# Fitting a nanobody to a bacterial nucleotidyl transferase domain

The nanobody covers a mixed surface on its target, a bacterial polymerase nucleotidyl transferase domain-containing protein. A helix presents a cluster of aromatic side chains followed by a charged stretch, and beside it a largely hydrophobic strand leads into another helical segment.

Target sequence: MSAVPTLESEAIAKLCRAHGVSRLVIFGSAVRGDWDPATSDLDFLVEFHPSTPSLFGAYFNLKDGLEQLLGSPVDLVMARAMENPYFADSVAENSRVMYAA

Starting nanobody: EVQLVESGGGLVQPGGSLTLSCAASGFIFSKYTMAWYRQAPGKKRELVAGIFRFGGADYMDSVKGRFTISRDNAKNSVYLQMNSLRAEDTAVYYCARENPRSRGDDERWFSWGQGTLVTVSS

In silico complex, binder last:
Amino acid sequence: MSAVPTLESEAIAKLCRAHGVSRLVIFGSAVRGDWDPATSDLDFLVEFHPSTPSLFGAYFNLKDGLEQLLGSPVDLVMARAMENPYFADSVAENSRVMYAA
Amino acid sequence: EVQLVESGGGLVQPGGSLTLSCAASGFIFSKYTMAWYRQAPGKKRELVAGIFRFGGADYMDSVKGRFTISRDNAKNSVYLQMNSLRAEDTAVYYCARENPRSRGDDERWFSWGQGTLVTVSS
């Protein structure tokens, strides 16, 4: 059984709206059930709206917000990473949509 | 023992070009977002360009179309091609690596090297 932090859907949605997120997906160990709070990051895949004016600002502010909300380190990955077929396969095996605009 | 060593700075005329290089060591380079910052005398250090670990780049508005950031994961290097240089581009340029943990502000999102001076002067 995974020991992941409580994932409050309304609080996550609020962060996503604040930072121009169109889609946020949790993947990896948190979905597989082998997440370890002592050693694991929470892995997220993010898509931002095309109109997002400062991609680095949105990215890092969202990462900071998720880490504060969840109390755990976050590995935030841009959806462009799915262009790598090895990475795309690993995400496809163990993922769950957390937010979609 | 993270090391970021910038090179390629120098004196150049307006309209000229320079390529900055950053050699990285002491970490798994391909796992990190990399960036270039710059600081002119008496000014705040500012993000110039950044490149995510799977590609994709972001630029400050004043350099879009003139500067190109790139990375070579095989050489543990990040580059900044600077074209159409202007006097306001005069600054010390710093190679920067994403911090592994959030620090709560953009000054703490990255750690950076010693810098390389670029002077654009007619």

Numbering runs sequentially along each chain and follows no antibody scheme. Every structure and outcome here reflects a computed picture of the interface rather than an experiment.

At the start, the binder's T33, L47, F52, D58 and F110 gather around target F56. CDR2 also reaches target D75, V77, M78 and A81, while CDR3 follows the helix past target F60, D64 and E67 and extends to D41 and P73 in the target's loops. Each mutant makes one replacement in the current lead, the best design up to that point.

## G50F

G50F, at the start of CDR2, is predicted to be severely damaging. The glycine only grazes target F56, and with phenylalanine there the complex cannot be modelled reliably. There are thus no new contacts to interpret, but a ring may well fill space that target F56 needs.

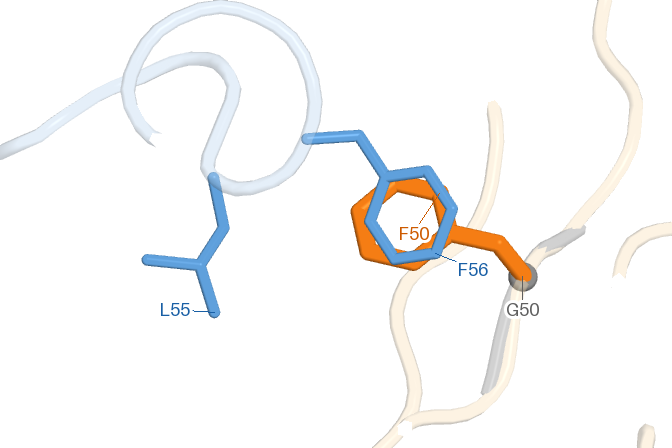
G50F is laid onto the earlier design's pose beside target L55 and F56, with the old side chain gray, the new one orange and target residues blue. In every panel, a dashed line is a polar contact in that particular model; some don't hold up in repeat predictions, and the text doesn't count them.

## F52Y

Adding a hydroxyl in CDR2 with F52Y is computed to be unfavorable. The phenylalanine nestles among target L55, F56, Y59 and M78. Tyrosine keeps all of these but L55, while binder D58 loses its hydrogen bonds to the backbone of target L55 and F56, along with its packing against F56. The polar tip probably fits this hydrophobic patch poorly and disturbs its neighbor.

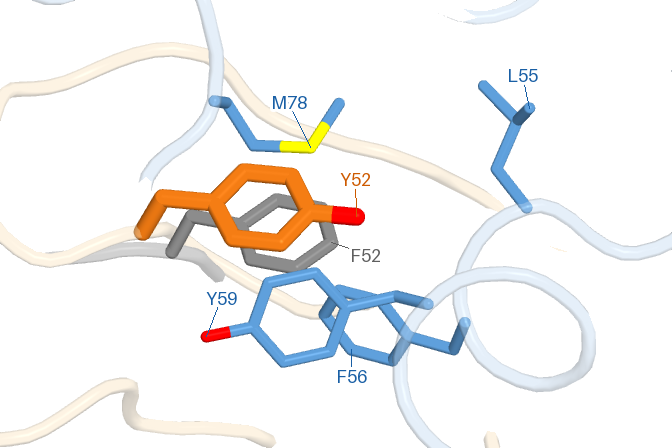
F52Y is shown with target L55, F56, Y59 and M78.

## W109R

The CDR3 replacement W109R is predicted to be advantageous. Tryptophan lies across target G57, F60 and N61 and hydrogen bonds to D64. Arginine gives up G57 and N61, stays against F60 and forms a salt bridge with D64, and binder A35 now meets target F56. A long side chain with a positive tip seems to suit this boundary between aromatic and acidic surface. The mutant becomes the current lead.

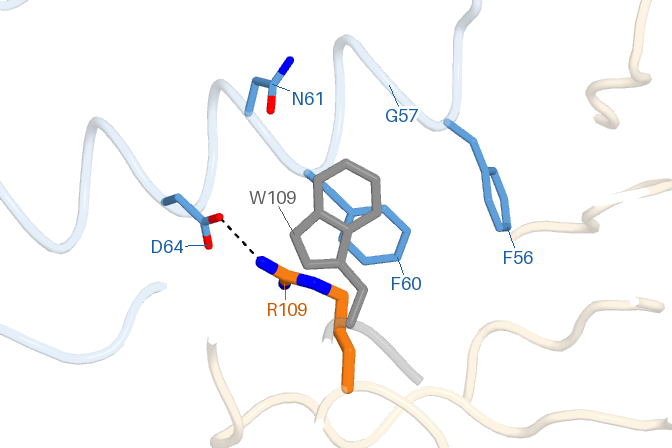
W109R appears beside target F56, G57, F60, N61 and D64.

## G50I

Isoleucine in CDR2, G50I, is computed to be strongly unfavorable. It makes fuller contact with target F56 than glycine does, but the nanobody shifts, and its T33, A35 and F52 all come away from that ring. Together with G50F, this suggests that position 50 has no room for a bulky side chain.

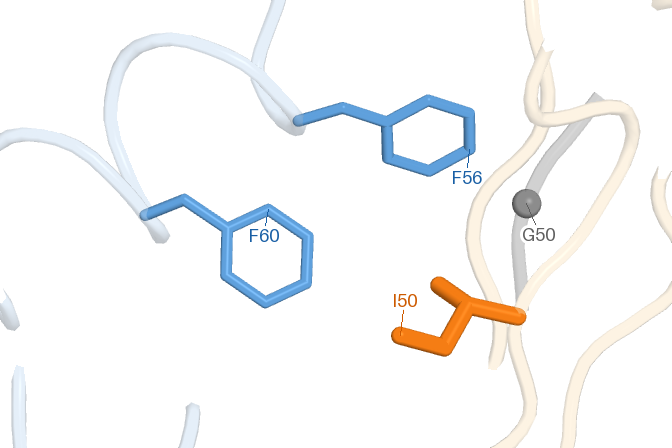
G50I is drawn with target F56 and F60.

## R109E

Reversing the CDR3 charge with R109E is predicted to be very harmful. Where arginine engages target F60 and D64, glutamate finds no lasting partner. The backbone hydrogen bond from binder P100 to target K63 and the salt bridge from binder R103 to target E67, both present in the current lead, also disappear. Repulsion from D64 plausibly unsettles the loop.

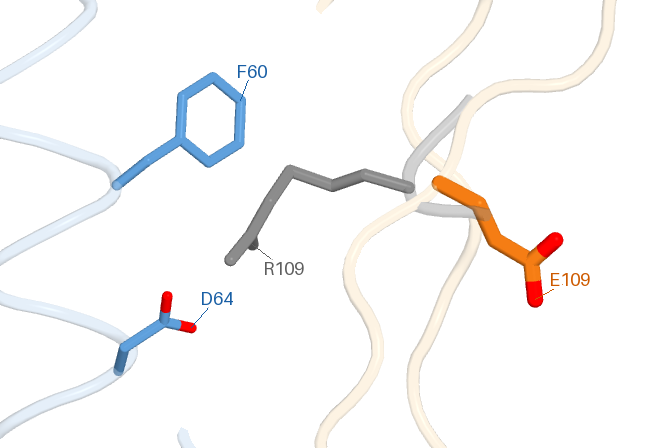
R109E is seen next to target F60 and D64.

## T33I

In CDR1, T33I is computed to be favorable. Threonine reaches only target F56, whereas isoleucine spans F56, Y59 and F60, so a larger, wholly nonpolar side chain appears to fill the aromatic cluster better. CDR2 gains hydrogen bonds too, between binder R53 and the backbone of target L76, and between the backbone of binder F54 and target R80. T33I joins W109R in the current lead.

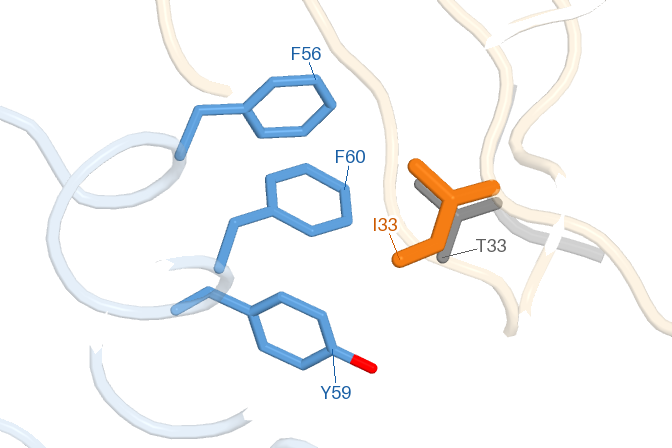
T33I is shown with target F56, Y59 and F60.

## F52K

A lysine in CDR2, F52K, is predicted to be highly damaging. The ring that sits among target L55, F56, Y59 and M78 is gone, and no dependable placement of the nanobody emerges. The likely cost is twofold, since aromatic packing is lost and a charge enters hydrophobic surroundings.

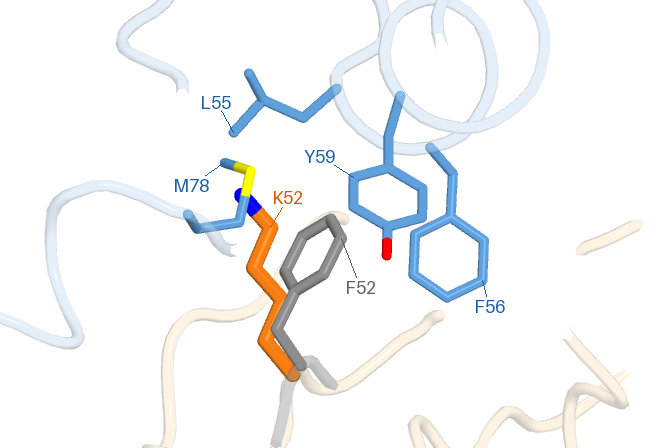
F52K is superimposed on the earlier design's pose with target L55, F56, Y59 and M78.

## R101Y

R101Y in CDR3 is predicted to be tolerated, with no real gain or loss. Arginine forms a salt bridge with target D41 and rests against P73. Tyrosine lies against both and hydrogen bonds to D41, so this site apparently accepts a neutral donor in place of a charge. The current lead keeps R101.

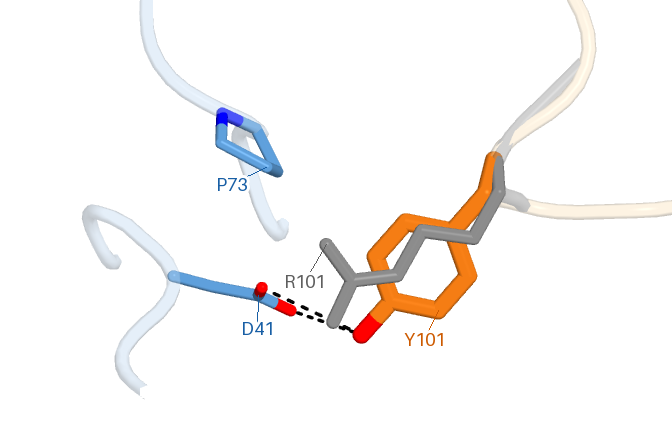
R101Y appears with target D41 and P73.

## G55D

The CDR2 mutant G55D is predicted to be harmful. Glycine merely brushes target R80, and aspartate makes a salt bridge with it, but the hydrogen bond between R80 and the backbone of binder F54 is lost. The new charge may draw the arginine out of a better arrangement, or the loop may need glycine's backbone freedom.

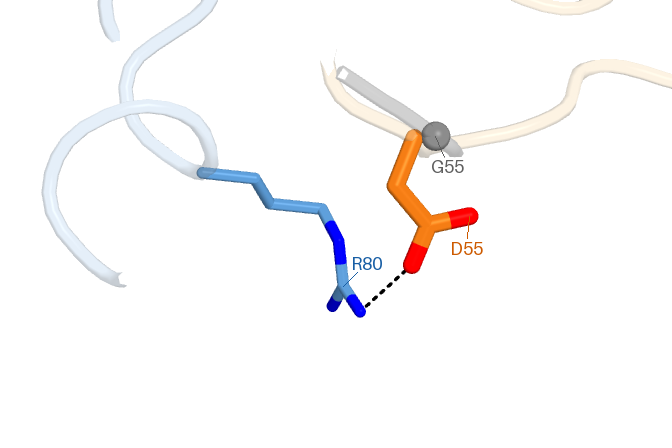
G55D is drawn beside target R80.

## F110W

Enlarging a CDR3 ring with F110W is predicted to be harmless but brings no advantage. In the current lead the phenylalanine contacts only target F60. Tryptophan reaches target F56 as well, while binder A35 loses its contact with that residue. The gain and loss seem to cancel, and F110 stays.

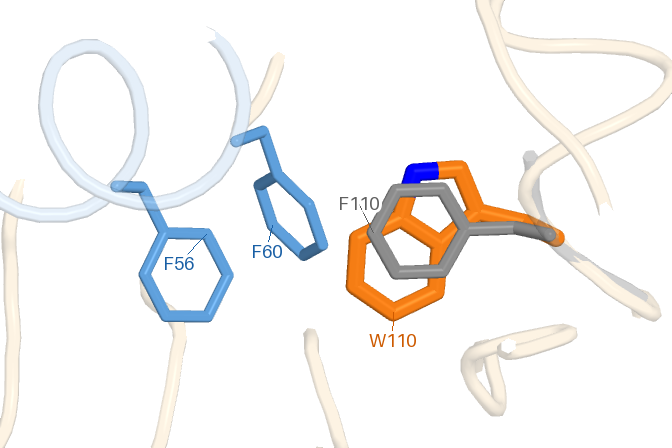
F110W is shown with target F56 and F60.

## G104K

G104K, in the middle of CDR3, is computed to be unfavorable. Glycine and lysine alike only skim target D64, and no salt bridge forms despite the opposite charges. The contacts do not explain this result, although the loop may depend on glycine's flexibility.

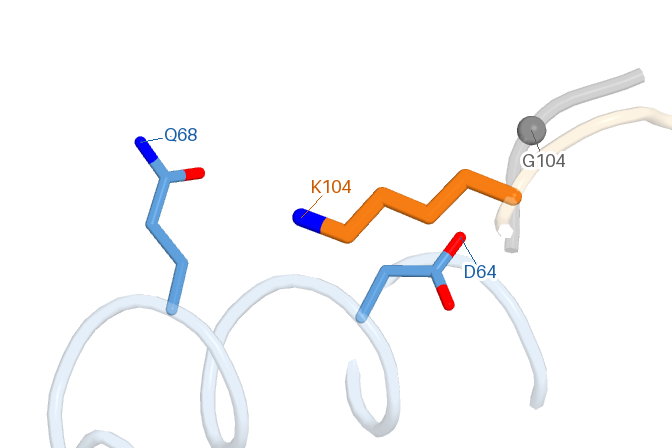
G104K is seen with target D64 and Q68.

## R53L

Removing a CDR2 charge with R53L is predicted to be damaging. Arginine holds the target's strand through a salt bridge to D75 and a hydrogen bond to the L76 backbone. A leucine side chain can make neither and finds no consistent contact, and binder F54 also leaves target V77. The arginine probably anchors this side of the loop.

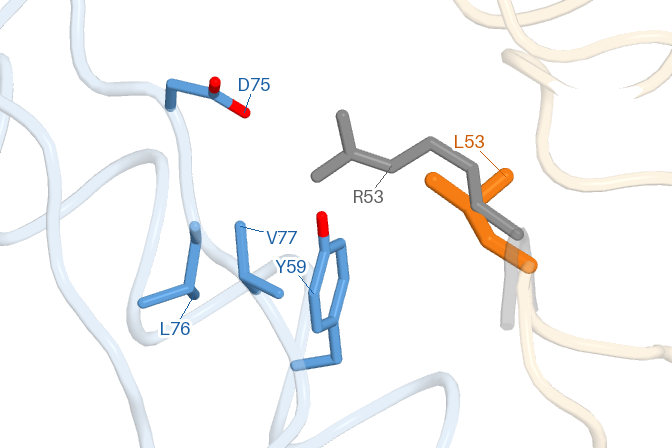
R53L appears with target Y59, D75, L76 and V77.

## G56D

The CDR2 replacement G56D is predicted to be helpful. Glycine has only a glancing contact with target R80, while aspartate settles against both M78 and R80. The nearby positive charge may suit an acid, but no salt bridge is seen in this mutant, so added packing is the better supported explanation. G56D is carried forward with T33I and W109R.

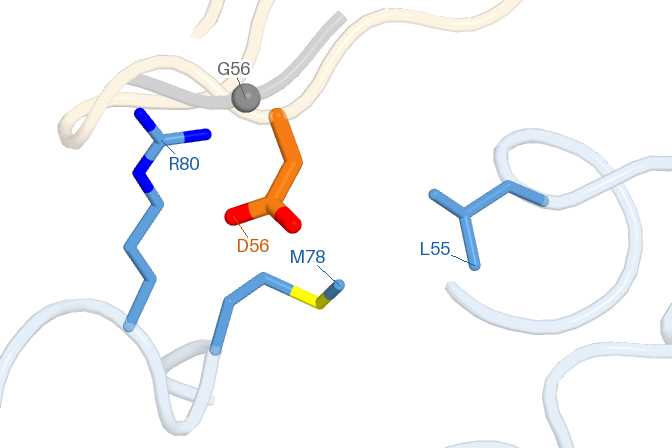
G56D is drawn with target L55, M78 and R80.

## R103P

Proline in CDR3, R103P, is computed to be neutral. Arginine lies along target E67 and forms a salt bridge with it, whereas proline scarcely reaches target D64 or E67. Perhaps the bridge contributes little, as is common for exposed charge pairs, or a stiffer loop makes up for it. The current lead is unchanged.

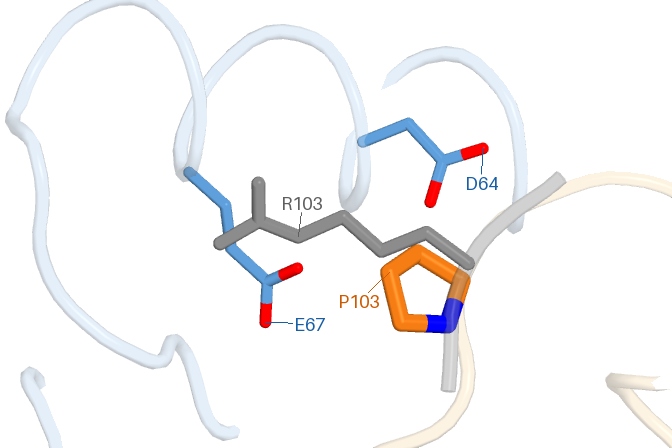
R103P is shown beside target D64 and E67.

## F52I

F52I in CDR2 is predicted to be very harmful. Isoleucine still meets target F56, Y59 and M78 but, like tyrosine, misses L55. Target R80 gains a salt bridge with binder D56 and loses its hydrogen bond to the backbone of binder F54. With tyrosine, lysine and isoleucine all falling short, the site seems to need phenylalanine's flat shape as well as its nonpolar character.

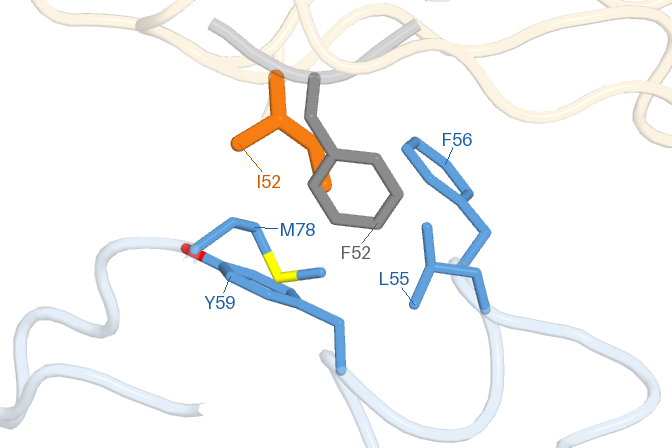
F52I is seen with target L55, F56, Y59 and M78.

## F54G

Stripping a CDR2 side chain with F54G is computed to be unfavorable. The backbone hydrogen bond to target R80 survives, but the ring's contacts with R80 and A81 vanish. Binder D56 again picks up a salt bridge to target R80, which apparently cannot repay the lost packing.

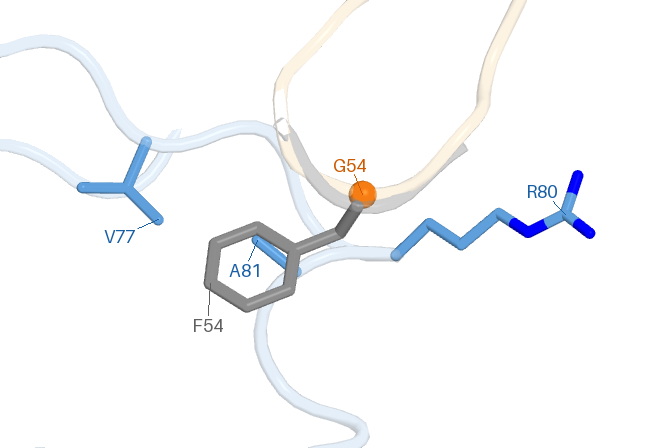
F54G appears with target V77, R80 and A81.

## I33L

Swapping isomers in CDR1, I33L, is predicted to be damaging. Leucine keeps isoleucine's contacts with target F56 and Y59 but loses F60, and binder F110 parts from target F56, which it touches in the current lead. Threonine also misses F60, which suggests that isoleucine's advantage lies in a shape that spans the whole aromatic cluster.

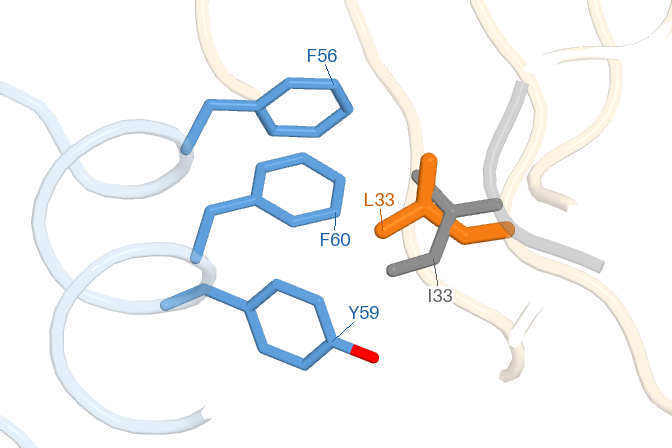
I33L is drawn with target F56, Y59 and F60.

## D56Y

In CDR2, D56Y is computed to be strongly unfavorable. Aspartate contacts target M78 and R80, but tyrosine retains only R80, and the hydrogen bond between that arginine and the backbone of binder F54 breaks. Glycine seems to offer too little to reach M78, and tyrosine may be too large to sit as aspartate does.

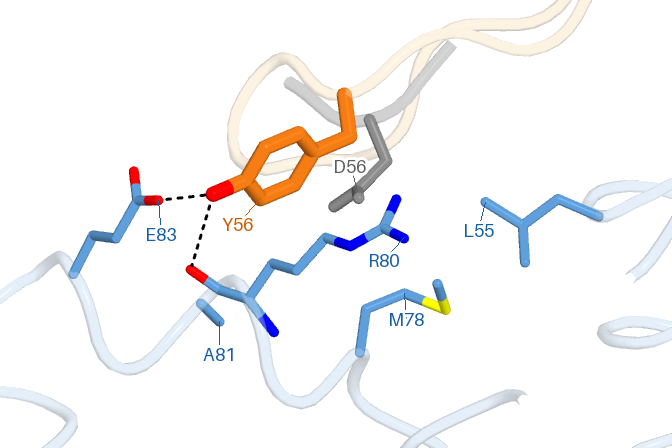
D56Y is shown with target L55, M78, R80, A81 and E83.

## The design with T33I, G56D and W109R

The best design overall carries T33I, G56D and W109R. It is computed to be far more favorable than the starting nanobody, and its interface is predicted with confidence.

Final nanobody: EVQLVESGGGLVQPGGSLTLSCAASGFIFSKYIMAWYRQAPGKKRELVAGIFRFGDADYMDSVKGRFTISRDNAKNSVYLQMNSLRAEDTAVYYCARENPRSRGDDERRFSWGQGTLVTVSS

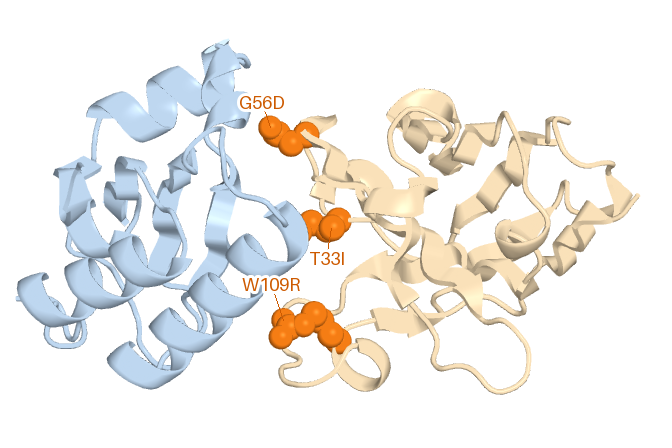
The whole final complex is shown with the target pale blue, the binder pale orange and the side chains that differ from the start as orange spheres.

## What this target wants from a binder

Above all, the predictions favor a close nonpolar fit around target L55, F56, Y59, F60 and M78. Of the residues tried, that means phenylalanine at binder position 52, isoleucine at 33 and glycine at 50, where empty space seems useful. Binder A35, L47, E98 and F110 complete the surround, with tryptophan also acceptable at 110, and D58 hydrogen bonds to the target's backbone.

Around this core, they favor arginine at binder positions 109 and 53, facing target D64 and D75 respectively. Near target R80 they prefer a ring at binder position 54, glycine at 55 and a compact aspartate at 56. Binder positions 101 and 103 are more forgiving, each giving up a salt bridge at no evident cost.

The changes to avoid in the binder are bulk at 50 or 56, an acid at 55 or 109, and lysine at 104. Even conservative replacements at 33 and 52 are disfavored. A new salt bridge or hydrophobic contact is not enough by itself, since several mutants gain one, lose existing contacts and are predicted to bind less well.